The target is a UPF0033 domain-containing protein from Alphaproteobacteria.

Target sequence: MEKTDNETINWFFKLRMSFMTKVVDIIADYVINAEGLLCPMPVLKLAKKATQVEEGAVILLRATDPMSPLDSEHFCGKKGYEFLGVNVQKIENIEVFLIKIRVKNVKK

Starting binder, a 74-residue minibinder and the first current lead: SSEVEERDEVVDKVIERAIRQLRKDFKEEGDDDDLLEELVDDLEDFGEDKKERFKKHPDKYEKAYKLQKESLKN

The two are predicted to dock like this:
């Protein structure tokens, strides 16, 4: 393309910003049910699954243990994974944490 | 100091129980030993991190600590 102007550059920035808006809109490639499990079982299931998936895969971990969001964030920090965020779903007075991470640094 | 030692002991027991369960599950599922060793290392590292968190912020993590302690009374 022979030309670039401020509107084209602004379109690129706008497109990049739209991909960073909400965790709830990120599509998970894999789902782990860890509801009802106490620490450390939710993060263990996450760790095992992370060894089985491709680079860049998004894992949704469903958990009810109150430590699960912080445990998952710590795990991501240690492994170099991306901690994308957490949403909370309430079903019949039970809070379910919907934790999304992106696996990185997969060895061949 | 004795309260910190008790919290450390509870975390150690919870992690040891998880490692025992993991080894049992691996025998049933037929997963390889290299994966088992990696997950054991992850659990041990996770236990050390939890001890640090409980030590630095005991009030913040009191509910989580009590849940773990109660789970050992079975």
């Amino acid at each position: 393309m022979e030309k670039t102007d401020n509107e084209t550059i602004n379109w690129f920035f706008k497109l990049r910003m739209s991909f960073m808006t909400k965790v709830v809109d990120i599509i998970a490639d894999y789902v782990i049910n860890a509801e009802g499990l106490l620490c450390p079982m939710p993060v263990l299931k996450l760790a095992k699954k992370a060894t089985q998936v491709e680079e860049g895969a998004v894992i949704l971990l469903r958990a009810t243990d109150p430590m699960s969001p912080l445990d998952s964030e710590h795990f991501c920090g240690k492994k170099g994974y991306e901690f994308l965020g957490v949403n909370v779903q309430k079903i019949e007075n039970i809070e379910v944490f919907l934790i999304k991470i992106r696996v990185k640094n997969v060895k061949k | 100091s004795s309260e910190v030692e008790e919290r450390d002991e509870v975390v150690d027991k919870v992690i040891e129980r998880a490692i025992r369960q993991l080894r049992k599950d691996f025998k049933e599922e037929g997963d390889d030993d290299d994966l088992l060793e990696e997950l054991v290392d992850d659990l041990e590292d996770f236990g050390e991190d939890k001890k640090e968190r409980f030590k630095k912020h005991p009030d913040k993590y009191e509910k989580a600590y009590k849940l773990q302690k109660e789970s050992l009374k079975n």

Every structure and every effect on binding below is computed, not measured, and real binding may turn out differently.

Trial 1 combines D31Q, E38D, R53H and L67Y. The quadruple mutant yields a binder that, compared to the current lead, is predicted to grip the target far less firmly, so the lead stands. In the lead, Asp31, in the loop after the binder's first helix, forms a salt bridge with target Lys48; Gln31 keeps only a hydrogen bond. On helix 2, Glu38 pairs with target Lys79, and the shorter Asp38 makes no lasting contact. Arg53 packs on target Leu70, hydrogen-bonds to its backbone and forms a salt bridge with target Asp71; His53 keeps only the packing. On helix 3, Tyr67 touches more than Leu67 did, adding target Leu38 and Asp65 to Pro66. The likely cost is lost charge pairing, though the four mutations cannot be separated.

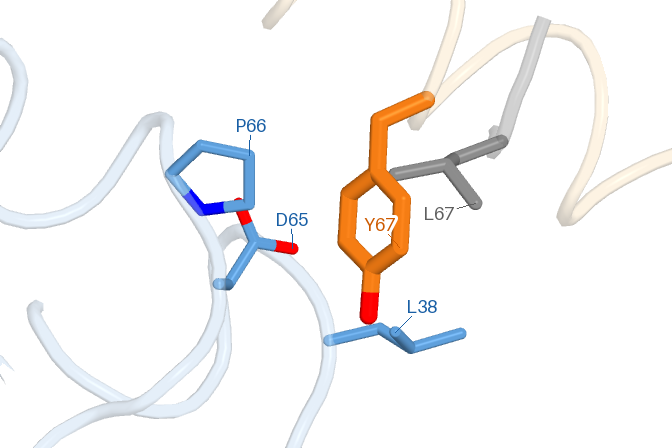
Close-up of L67Y, with the old side chain in gray, the new one in orange and target residues Leu38, Asp65 and Pro66 in blue. Each close-up shows one of several predicted models, with close polar atoms joined by dashes; only those that persist from model to model count as bonds in the text.

Trial 2 takes the unchanged lead and brings in L35V, L39F, F46E and D49L, all on helix 2. My guess, from the computed ranking, is that this set weakens binding by a wide margin; none of it is kept. Phe46 packs on target Cys39, Pro40, Val43 and Asp71. Glu46 gives up that packing for a hydrogen bond to target His74, and its negative charge sits near the like charge of target Asp71. Val35 loses the packing of Leu35 on target Thr51, Phe39 stays on target Ala47 but leaves Lys48, and Leu49 still packs on His74 without the hydrogen bond Asp49 made. An acid in a largely nonpolar patch beside another acid is a plausible part of the problem.

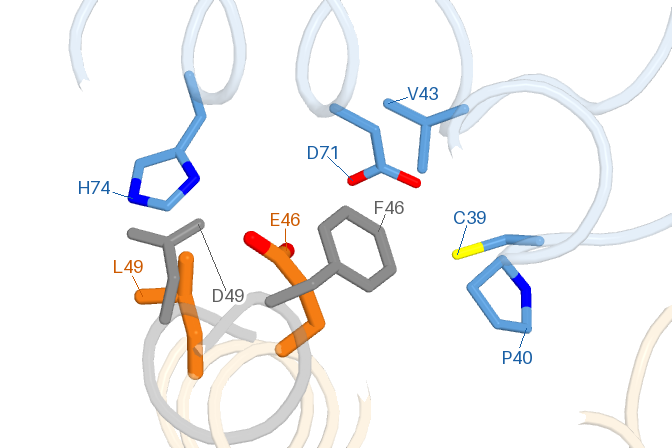
Close-up of F46E and D49L, with target residues Cys39, Pro40, Val43, Asp71 and His74.

Trial 3 joins E29A, L39F, R53L and L67F. For the binder carrying all four, the predicted association with the target is strongly disfavored relative to the current lead, which remains the starting design. Glu29, on helix 1, forms a salt bridge with target Lys48, and Ala29 reaches nothing. Leu53 replaces the several contacts of Arg53 with a faint brush against target His74. Phe39 packs on target Leu44 and Lys48, and Phe67 spreads over target Leu38, Asp65 and Pro66. The added aromatic surface apparently does not make up for two lost charged partners, although the trial does not show which mutation matters most.

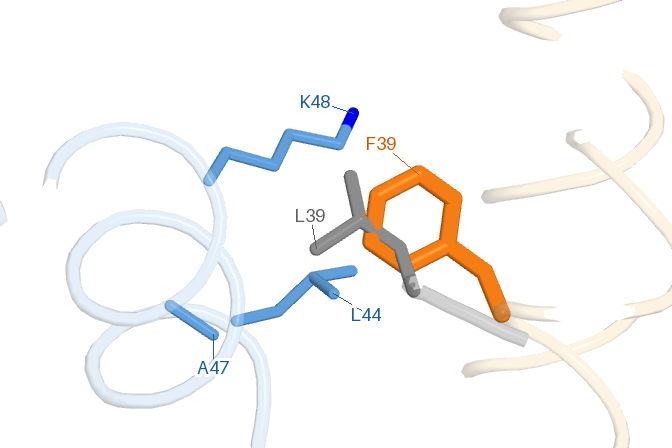
Close-up of L39F, with target residues Leu44, Ala47 and Lys48.

Trial 4 pairs F46K on helix 2 with Y61W on helix 3. Binding to the target under F46K and Y61W is predicted to be severely impaired, and the lead is unchanged. Before the mutations, Phe46 packs on target Cys39, Pro40, Val43 and Asp71, while Tyr61 packs on target Met67 and Leu70. Afterwards the model finds no placement it can trust, so the new contacts cannot be read. A charged lysine is a poor match for the nonpolar residues Phe46 covered, which may contribute, but Y61W could share the blame.

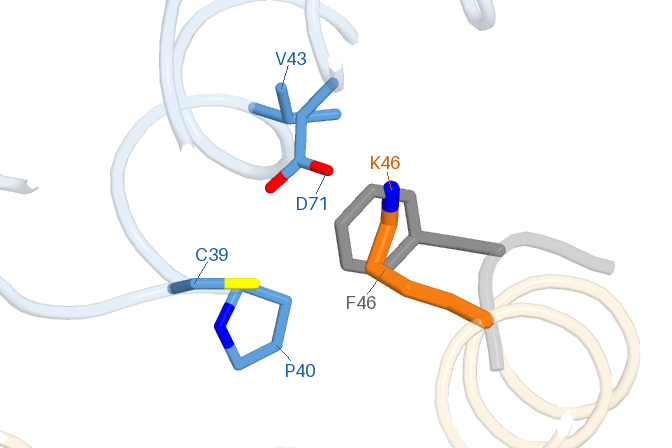
Close-up of F46K, with target residues Cys39, Pro40, Val43 and Asp71.

Trial 5 uses V14I, L39V, D42F and A64L. If we introduce these four into the current lead, what we will see, by prediction, is much looser binding, and they are dropped. Ile14 on helix 1 only grazes target Cys39 and Pro40, just as Val14 did. Val39 loses the hold of Leu39 on target Ala47 and Lys48. Phe42 trades the salt bridge of Asp42 with target Lys79 for packing on target Val43, Ala47 and Phe75. Leu64, on helix 3, stays on target Met67 like Ala64. Losing an acid opposite a lysine may hurt here, even with more nonpolar contact in return.

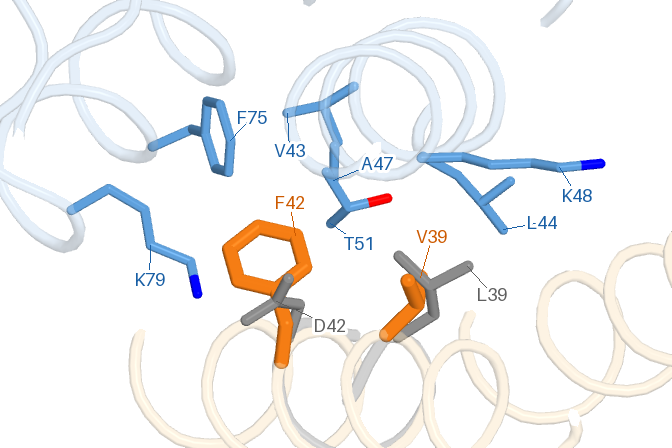
Close-up of D42F and L39V, with target residues Val43, Leu44, Ala47, Lys48, Thr51, Phe75 and Lys79.

Trial 6 tests R53T with S71W, near the end of helix 3. The double mutant yields a binder that, compared to the current lead, is predicted to grip the target less firmly, a clear loss; the lead stays put. Thr53 merely skims target Leu70 and His74, where Arg53 had packing, a backbone hydrogen bond and a salt bridge. Trp71 now packs on target Leu38 and Pro40, whereas Ser71 only grazed Leu38. Thr53 is short and uncharged, so it cannot replace the arginine's pairing with target Asp71, and the new tryptophan contact seems not to compensate.

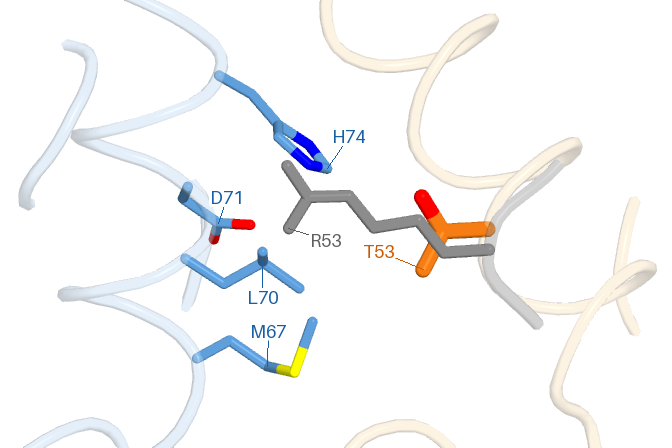
Close-up of R53T, with target residues Met67, Leu70, Asp71 and His74.

Trial 7 has L39F and D49E on helix 2. My guess, following the model, is that this pair weakens binding clearly, and the lead is retained. Phe39 keeps the contacts of Leu39 with target Ala47 and Lys48 and adds Thr51. Glu49 still packs on target His74 but lacks the hydrogen bond of Asp49. Binder Arg53 also gains packing on target Met67. The contact gains do not account for the loss; the missing hydrogen bond is one possible reason.

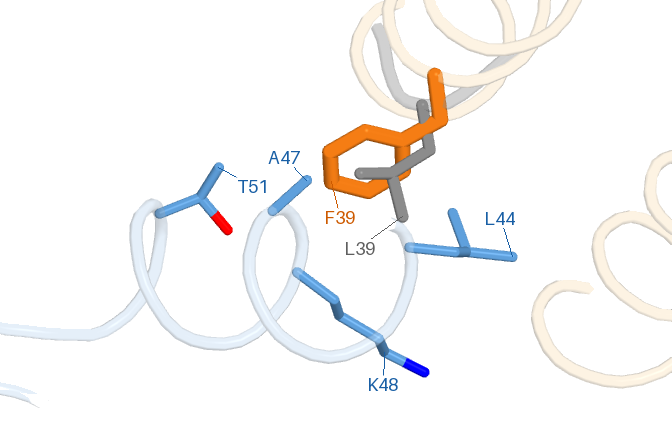
Close-up of L39F, with target residues Leu44, Ala47, Lys48 and Thr51.

Trial 8 combines D31E, L39F, A64V and S71D. For the binder carrying this set, the modelled association with the target is heavily disfavored relative to the current lead, still the starting design. There, Asp31 pairs with target Lys48, Leu39 packs on Ala47 and Lys48, Ala64 sits on Met67, and Ser71 just brushes Leu38. With the mutations in place, the predicted arrangement is too uncertain to interpret. D31E preserves the charge, so charge loss at that position is no explanation, and the contacts offer no other.

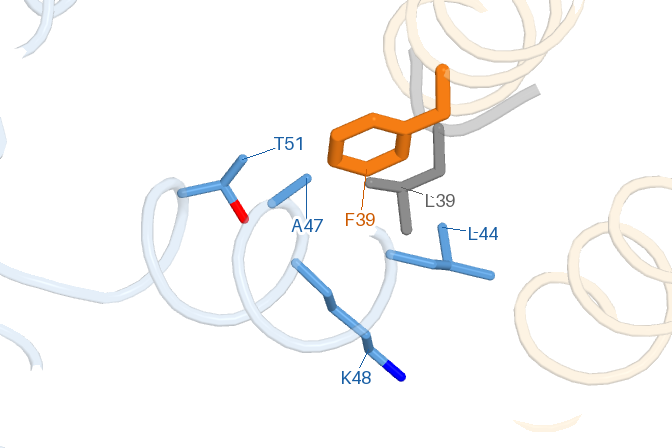
Close-up of L39F, with target residues Leu44, Ala47, Lys48 and Thr51.

Trial 9 tries D42N and D49M. Binding to the target under D42N and D49M is predicted to be impaired, plainly though not drastically, and neither is carried forward. Asn42 has no charge to pair with target Lys79, and it only skims Ala47, Phe75, Lys78 and Lys79. Met49 packs on target Asp71 and His74 but gives up the hydrogen bond to His74. Elsewhere, binder Arg53 reaches target Met67, and the Gln68 side chain hydrogen-bonds to the backbone of target Cys39. Removing two acids from a face near target lysines may outweigh those gains.

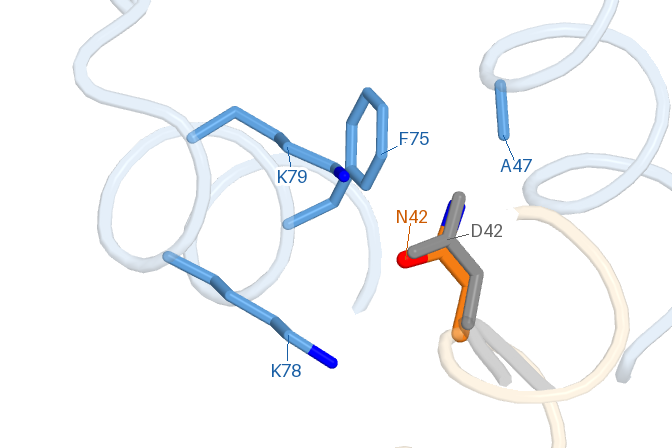
Close-up of D42N, with target residues Ala47, Phe75, Lys78 and Lys79.

Trial 10 gathers A18E, E38K, D42E and F46M. If we introduce them together, what we will see is far looser predicted binding, so the lead is kept. Ala18 on helix 1 packs on target Pro40, Glu38 and Asp42 pair with target Lys79, and Phe46 covers Cys39, Pro40, Val43 and Asp71. The mutant has no reliable modelled pose to compare. E38K would put a positive charge where an acid faced a lysine, a likely source of repulsion, but the other three mutations remain possible causes.

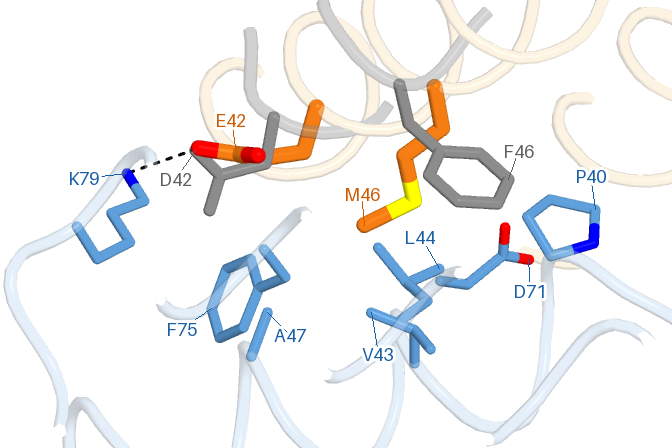
Close-up of F46M and D42E, with target residues Pro40, Val43, Leu44, Ala47, Asp71, Phe75 and Lys79.

Trial 11 places two aromatics on helix 2, K50Y and R53F. The resulting binder, compared to the current lead, is predicted to grip the target far less firmly, and both mutations are set aside. Lys50 packs on target Cys39 and forms a salt bridge with Asp71; Tyr50 packs on target Pro40, Met67 and Asp71 and hydrogen-bonds to Asp71. Phe53 packs on target Met67 and Leu70 but cannot make the polar contacts of Arg53. Binder Phe46 also moves off target Cys39, Pro40 and Asp71 towards His74 and Phe75. Losing both positive charges near target Asp71 may be costly.

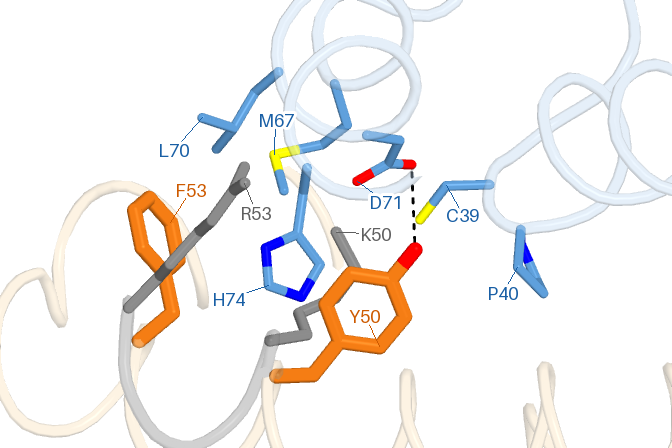
Close-up of K50Y and R53F, with target residues Cys39, Pro40, Met67, Leu70, Asp71 and His74.

Trial 12 pairs K27R on helix 1 with F46I on helix 2. My guess, again from the computed ranking, is that this pair strengthens binding greatly, and the binder with K27R and F46I becomes the current lead. Neither Lys27 nor Arg27 has a steady target contact. Ile46 packs only on target Val43, fewer residues than Phe46 touched. Around it, the backbone of binder Asp41 hydrogen-bonds to target Lys78 and Asp42 packs on Phe75, while Asp45 loses its salt bridge with Lys78. Ile46 is smaller yet still nonpolar, which suits Val43, but the contacts do not explain so large a gain.

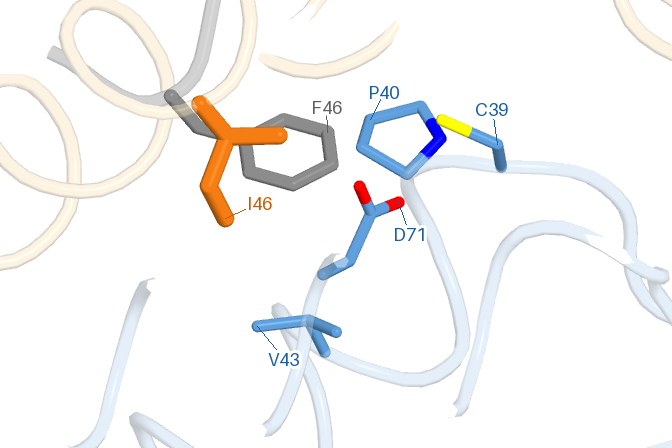
Close-up of F46I, with target residues Cys39, Pro40, Val43 and Asp71.

Trial 13 builds on that lead with D42E and K50Y. For the binder carrying both, the predicted association with the target is strongly disfavored relative to the current lead, and neither is adopted. Glu42 keeps everything Asp42 had: packing on target Phe75 and salt bridges with Lys78 and Lys79. Tyr50 packs on target Cys39, Met67 and Asp71 and swaps the salt bridge of Lys50 with Asp71 for a hydrogen bond. Nearby, the Asp41 backbone loses its hydrogen bond to target Lys78, and Asp45 loses one to His74. Those losses may matter, but the direct contacts of the two new residues do not explain the drop.

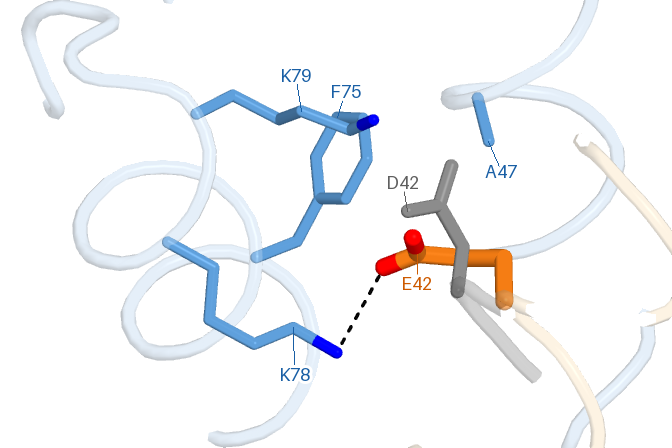
Close-up of D42E, with target residues Ala47, Phe75, Lys78 and Lys79.

Trial 14 takes the same lead and adds D41E and I46R. Binding to the target under D41E and I46R is predicted to be badly impaired, and the lead holds. Asp41 meets target Lys78 through both a backbone hydrogen bond and a salt bridge, while Ile46 packs on Val43. No dependable pose emerges for the mutant. Arg46 would set a positive charge against nonpolar Val43, a probable mismatch, though D41E is not ruled out.

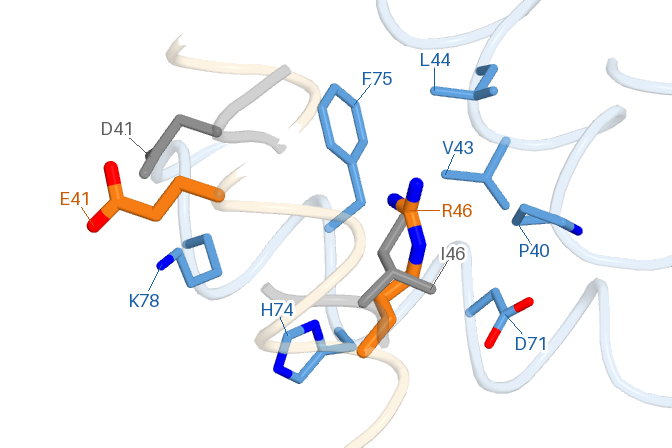
Close-up of I46R and D41E, with target residues Pro40, Val43, Leu44, Asp71, His74, Phe75 and Lys78.

Trial 15 adds D25E and F26S on helix 1, K50Y on helix 2 and Q68M on helix 3. If we introduce all four, what we will see is tighter predicted binding, a clear gain, and they join K27R and F46I in the new current lead. Positions 25 and 26 touch nothing on the target before or after, and Met68 grazes target Cys39 much as Gln68 did. Tyr50 is the visible change: it packs on target Cys39, Pro40, Met67 and Asp71 and hydrogen-bonds to Asp71. Its aromatic ring and polar hydroxyl suit that mixed surface, but the trial does not isolate its share.

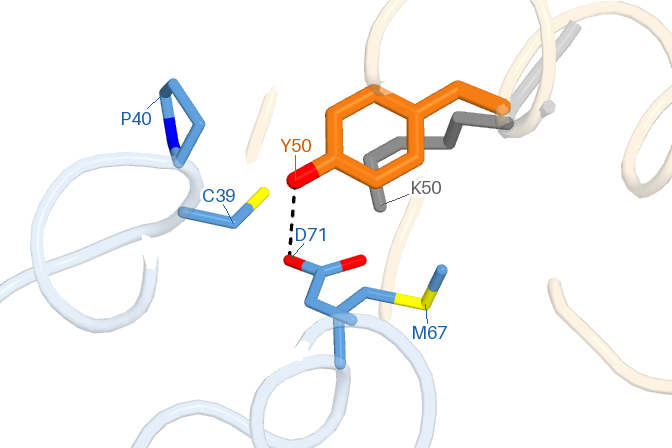
Close-up of K50Y, with target residues Cys39, Pro40, Met67 and Asp71.

Trial 16 applies E29Q, D42Q, I46M and R53N to this lead. The product, compared to the current lead, is predicted to grip the target far less firmly, and nothing is carried over. Gln29 hydrogen-bonds to target Lys48 in place of a salt bridge, and Gln42 keeps its packing on Phe75 but not the salt bridge with Lys79. Met46 packs on target Pro40, Val43 and Asp71, whereas Ile46 had Val43, Asp71 and His74. Asn53 loses the packing of Arg53 on Leu70. Two acids turned neutral probably weaken the attraction to target lysines.

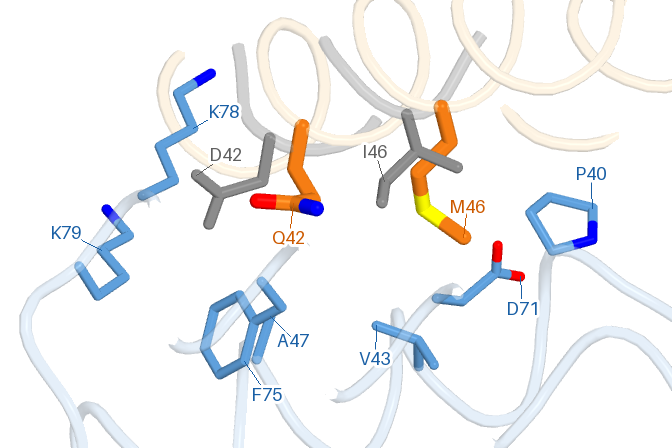
Close-up of I46M and D42Q, with target residues Pro40, Val43, Ala47, Asp71, Phe75, Lys78 and Lys79.

Trial 17 brings L22F, E38N, R53N and L67V. My guess, on the model's evidence, is that this set weakens binding by a large margin, leaving the lead in place. Phe22 on helix 1 packs on target Leu44, as Leu22 did. Asn38 loses the salt bridge with target Lys79, Asn53 only brushes His74, and the smaller Val67 barely reaches Leu38, Asp65 and Pro66 where Leu67 packed on Pro66. Less charge and less nonpolar bulk together offer a reasonable, unseparated explanation.

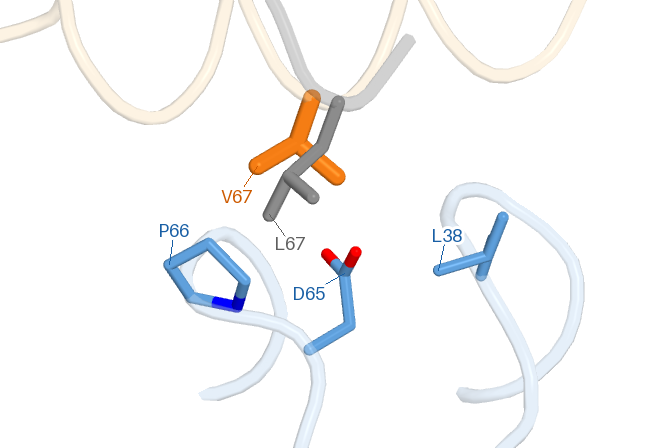
Close-up of L67V, with target residues Leu38, Asp65 and Pro66.

Trial 18 mixes D31E, L43W, R53D and Y61V. For the binder carrying them, the predicted association with the target is greatly disfavored relative to the current lead, which does not change. The whole modelled pose shifts, so individual contacts are hard to assign. Glu31 keeps the salt bridge with target Lys48. Trp43 packs on target Cys39, Pro40, Val43 and Asp71, where Leu43 had Pro40 and Leu44. Asp53 only skims His74, and Val61 loses the packing of Tyr61 on Met67 and Leu70. An acid at position 53, near target Asp71, is a likely liability.

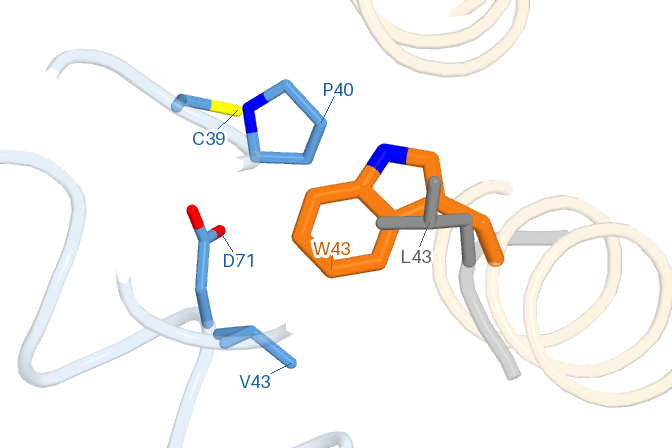
Close-up of L43W, with the old binder laid onto the new pose and target residues Cys39, Pro40, Val43 and Asp71.

Trial 19 shrinks two leucine-like positions with I15T and L35A. Binding to the target under I15T and L35A is predicted to be strongly impaired, and both are rejected. Ile15 on helix 1 packs on target Pro40 and Leu35 on helix 2 packs on Thr51; Thr15 and Ala35 hold neither. Binder Val14 does pick up Pro40, and Glu25 pairs with Lys48, but Asp45 loses its contacts with His74 and Lys78. The lost nonpolar bulk is a plausible cause.

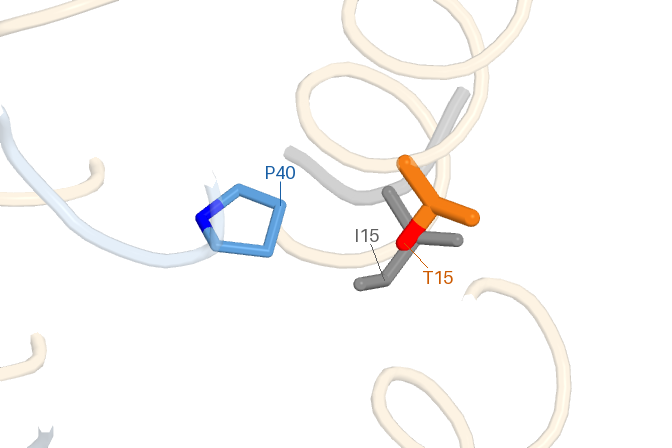
Close-up of I15T, with target residue Pro40.

The overall best is therefore the lead from trial 15, carrying D25E, K27R, F26S, F46I, K50Y and Q68M. It is predicted to bind far better than the starting design, with a confidently modelled interface.

Final binder: SSEVEERDEVVDKVIERAIRQLRKESREEGDDDDLLEELVDDLEDIGEDYKERFKKHPDKYEKAYKLMKESLKN

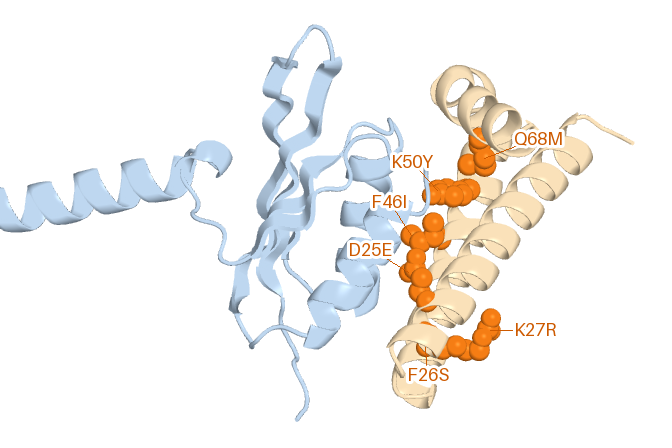
The whole final complex, with the target in pale blue, the binder in pale orange and the side chains that differ from the start as orange spheres.

What this target wants, as far as the predictions go, is a nonpolar core ringed by acids. At position 46, facing target Val43, they favor isoleucine. Phenylalanine ranks lower, with only the non-contacting K27R alongside, and sets containing methionine, glutamate, lysine or arginine all lose heavily. Leucines at 22, 35, 39, 43 and 67 and isoleucine at 15 serve target Pro40, Leu44, Ala47, Thr51 and Pro66; every combination that replaces one of them ranks lower, including those that bring in larger aromatics. On helix 3, Tyr61 and Ala64 cover target Met67, and their replacements fare no better.

Acids at 29, 31, 38, 42 and 45 face target Lys48, Lys78 and Lys79. Neutral or positive substitutes at the first four appear only in losing sets. So do acid-for-acid swaps at 31, 38 and 42, which hints that length may matter too. Asp49, beside target His74, is also best left alone.

Near target Asp71, the predictions favor keeping Arg53, since all six replacements tried there fall in losing sets. Tyr50 looks promising but conditional: it appears in one improved combination and two poor ones. The things to avoid are charge against the nonpolar patch at 46, loss of acids opposite the lysines, and the assumption that more contacts mean a better binder. Most mutations arrive in groups, so these preferences remain tentative.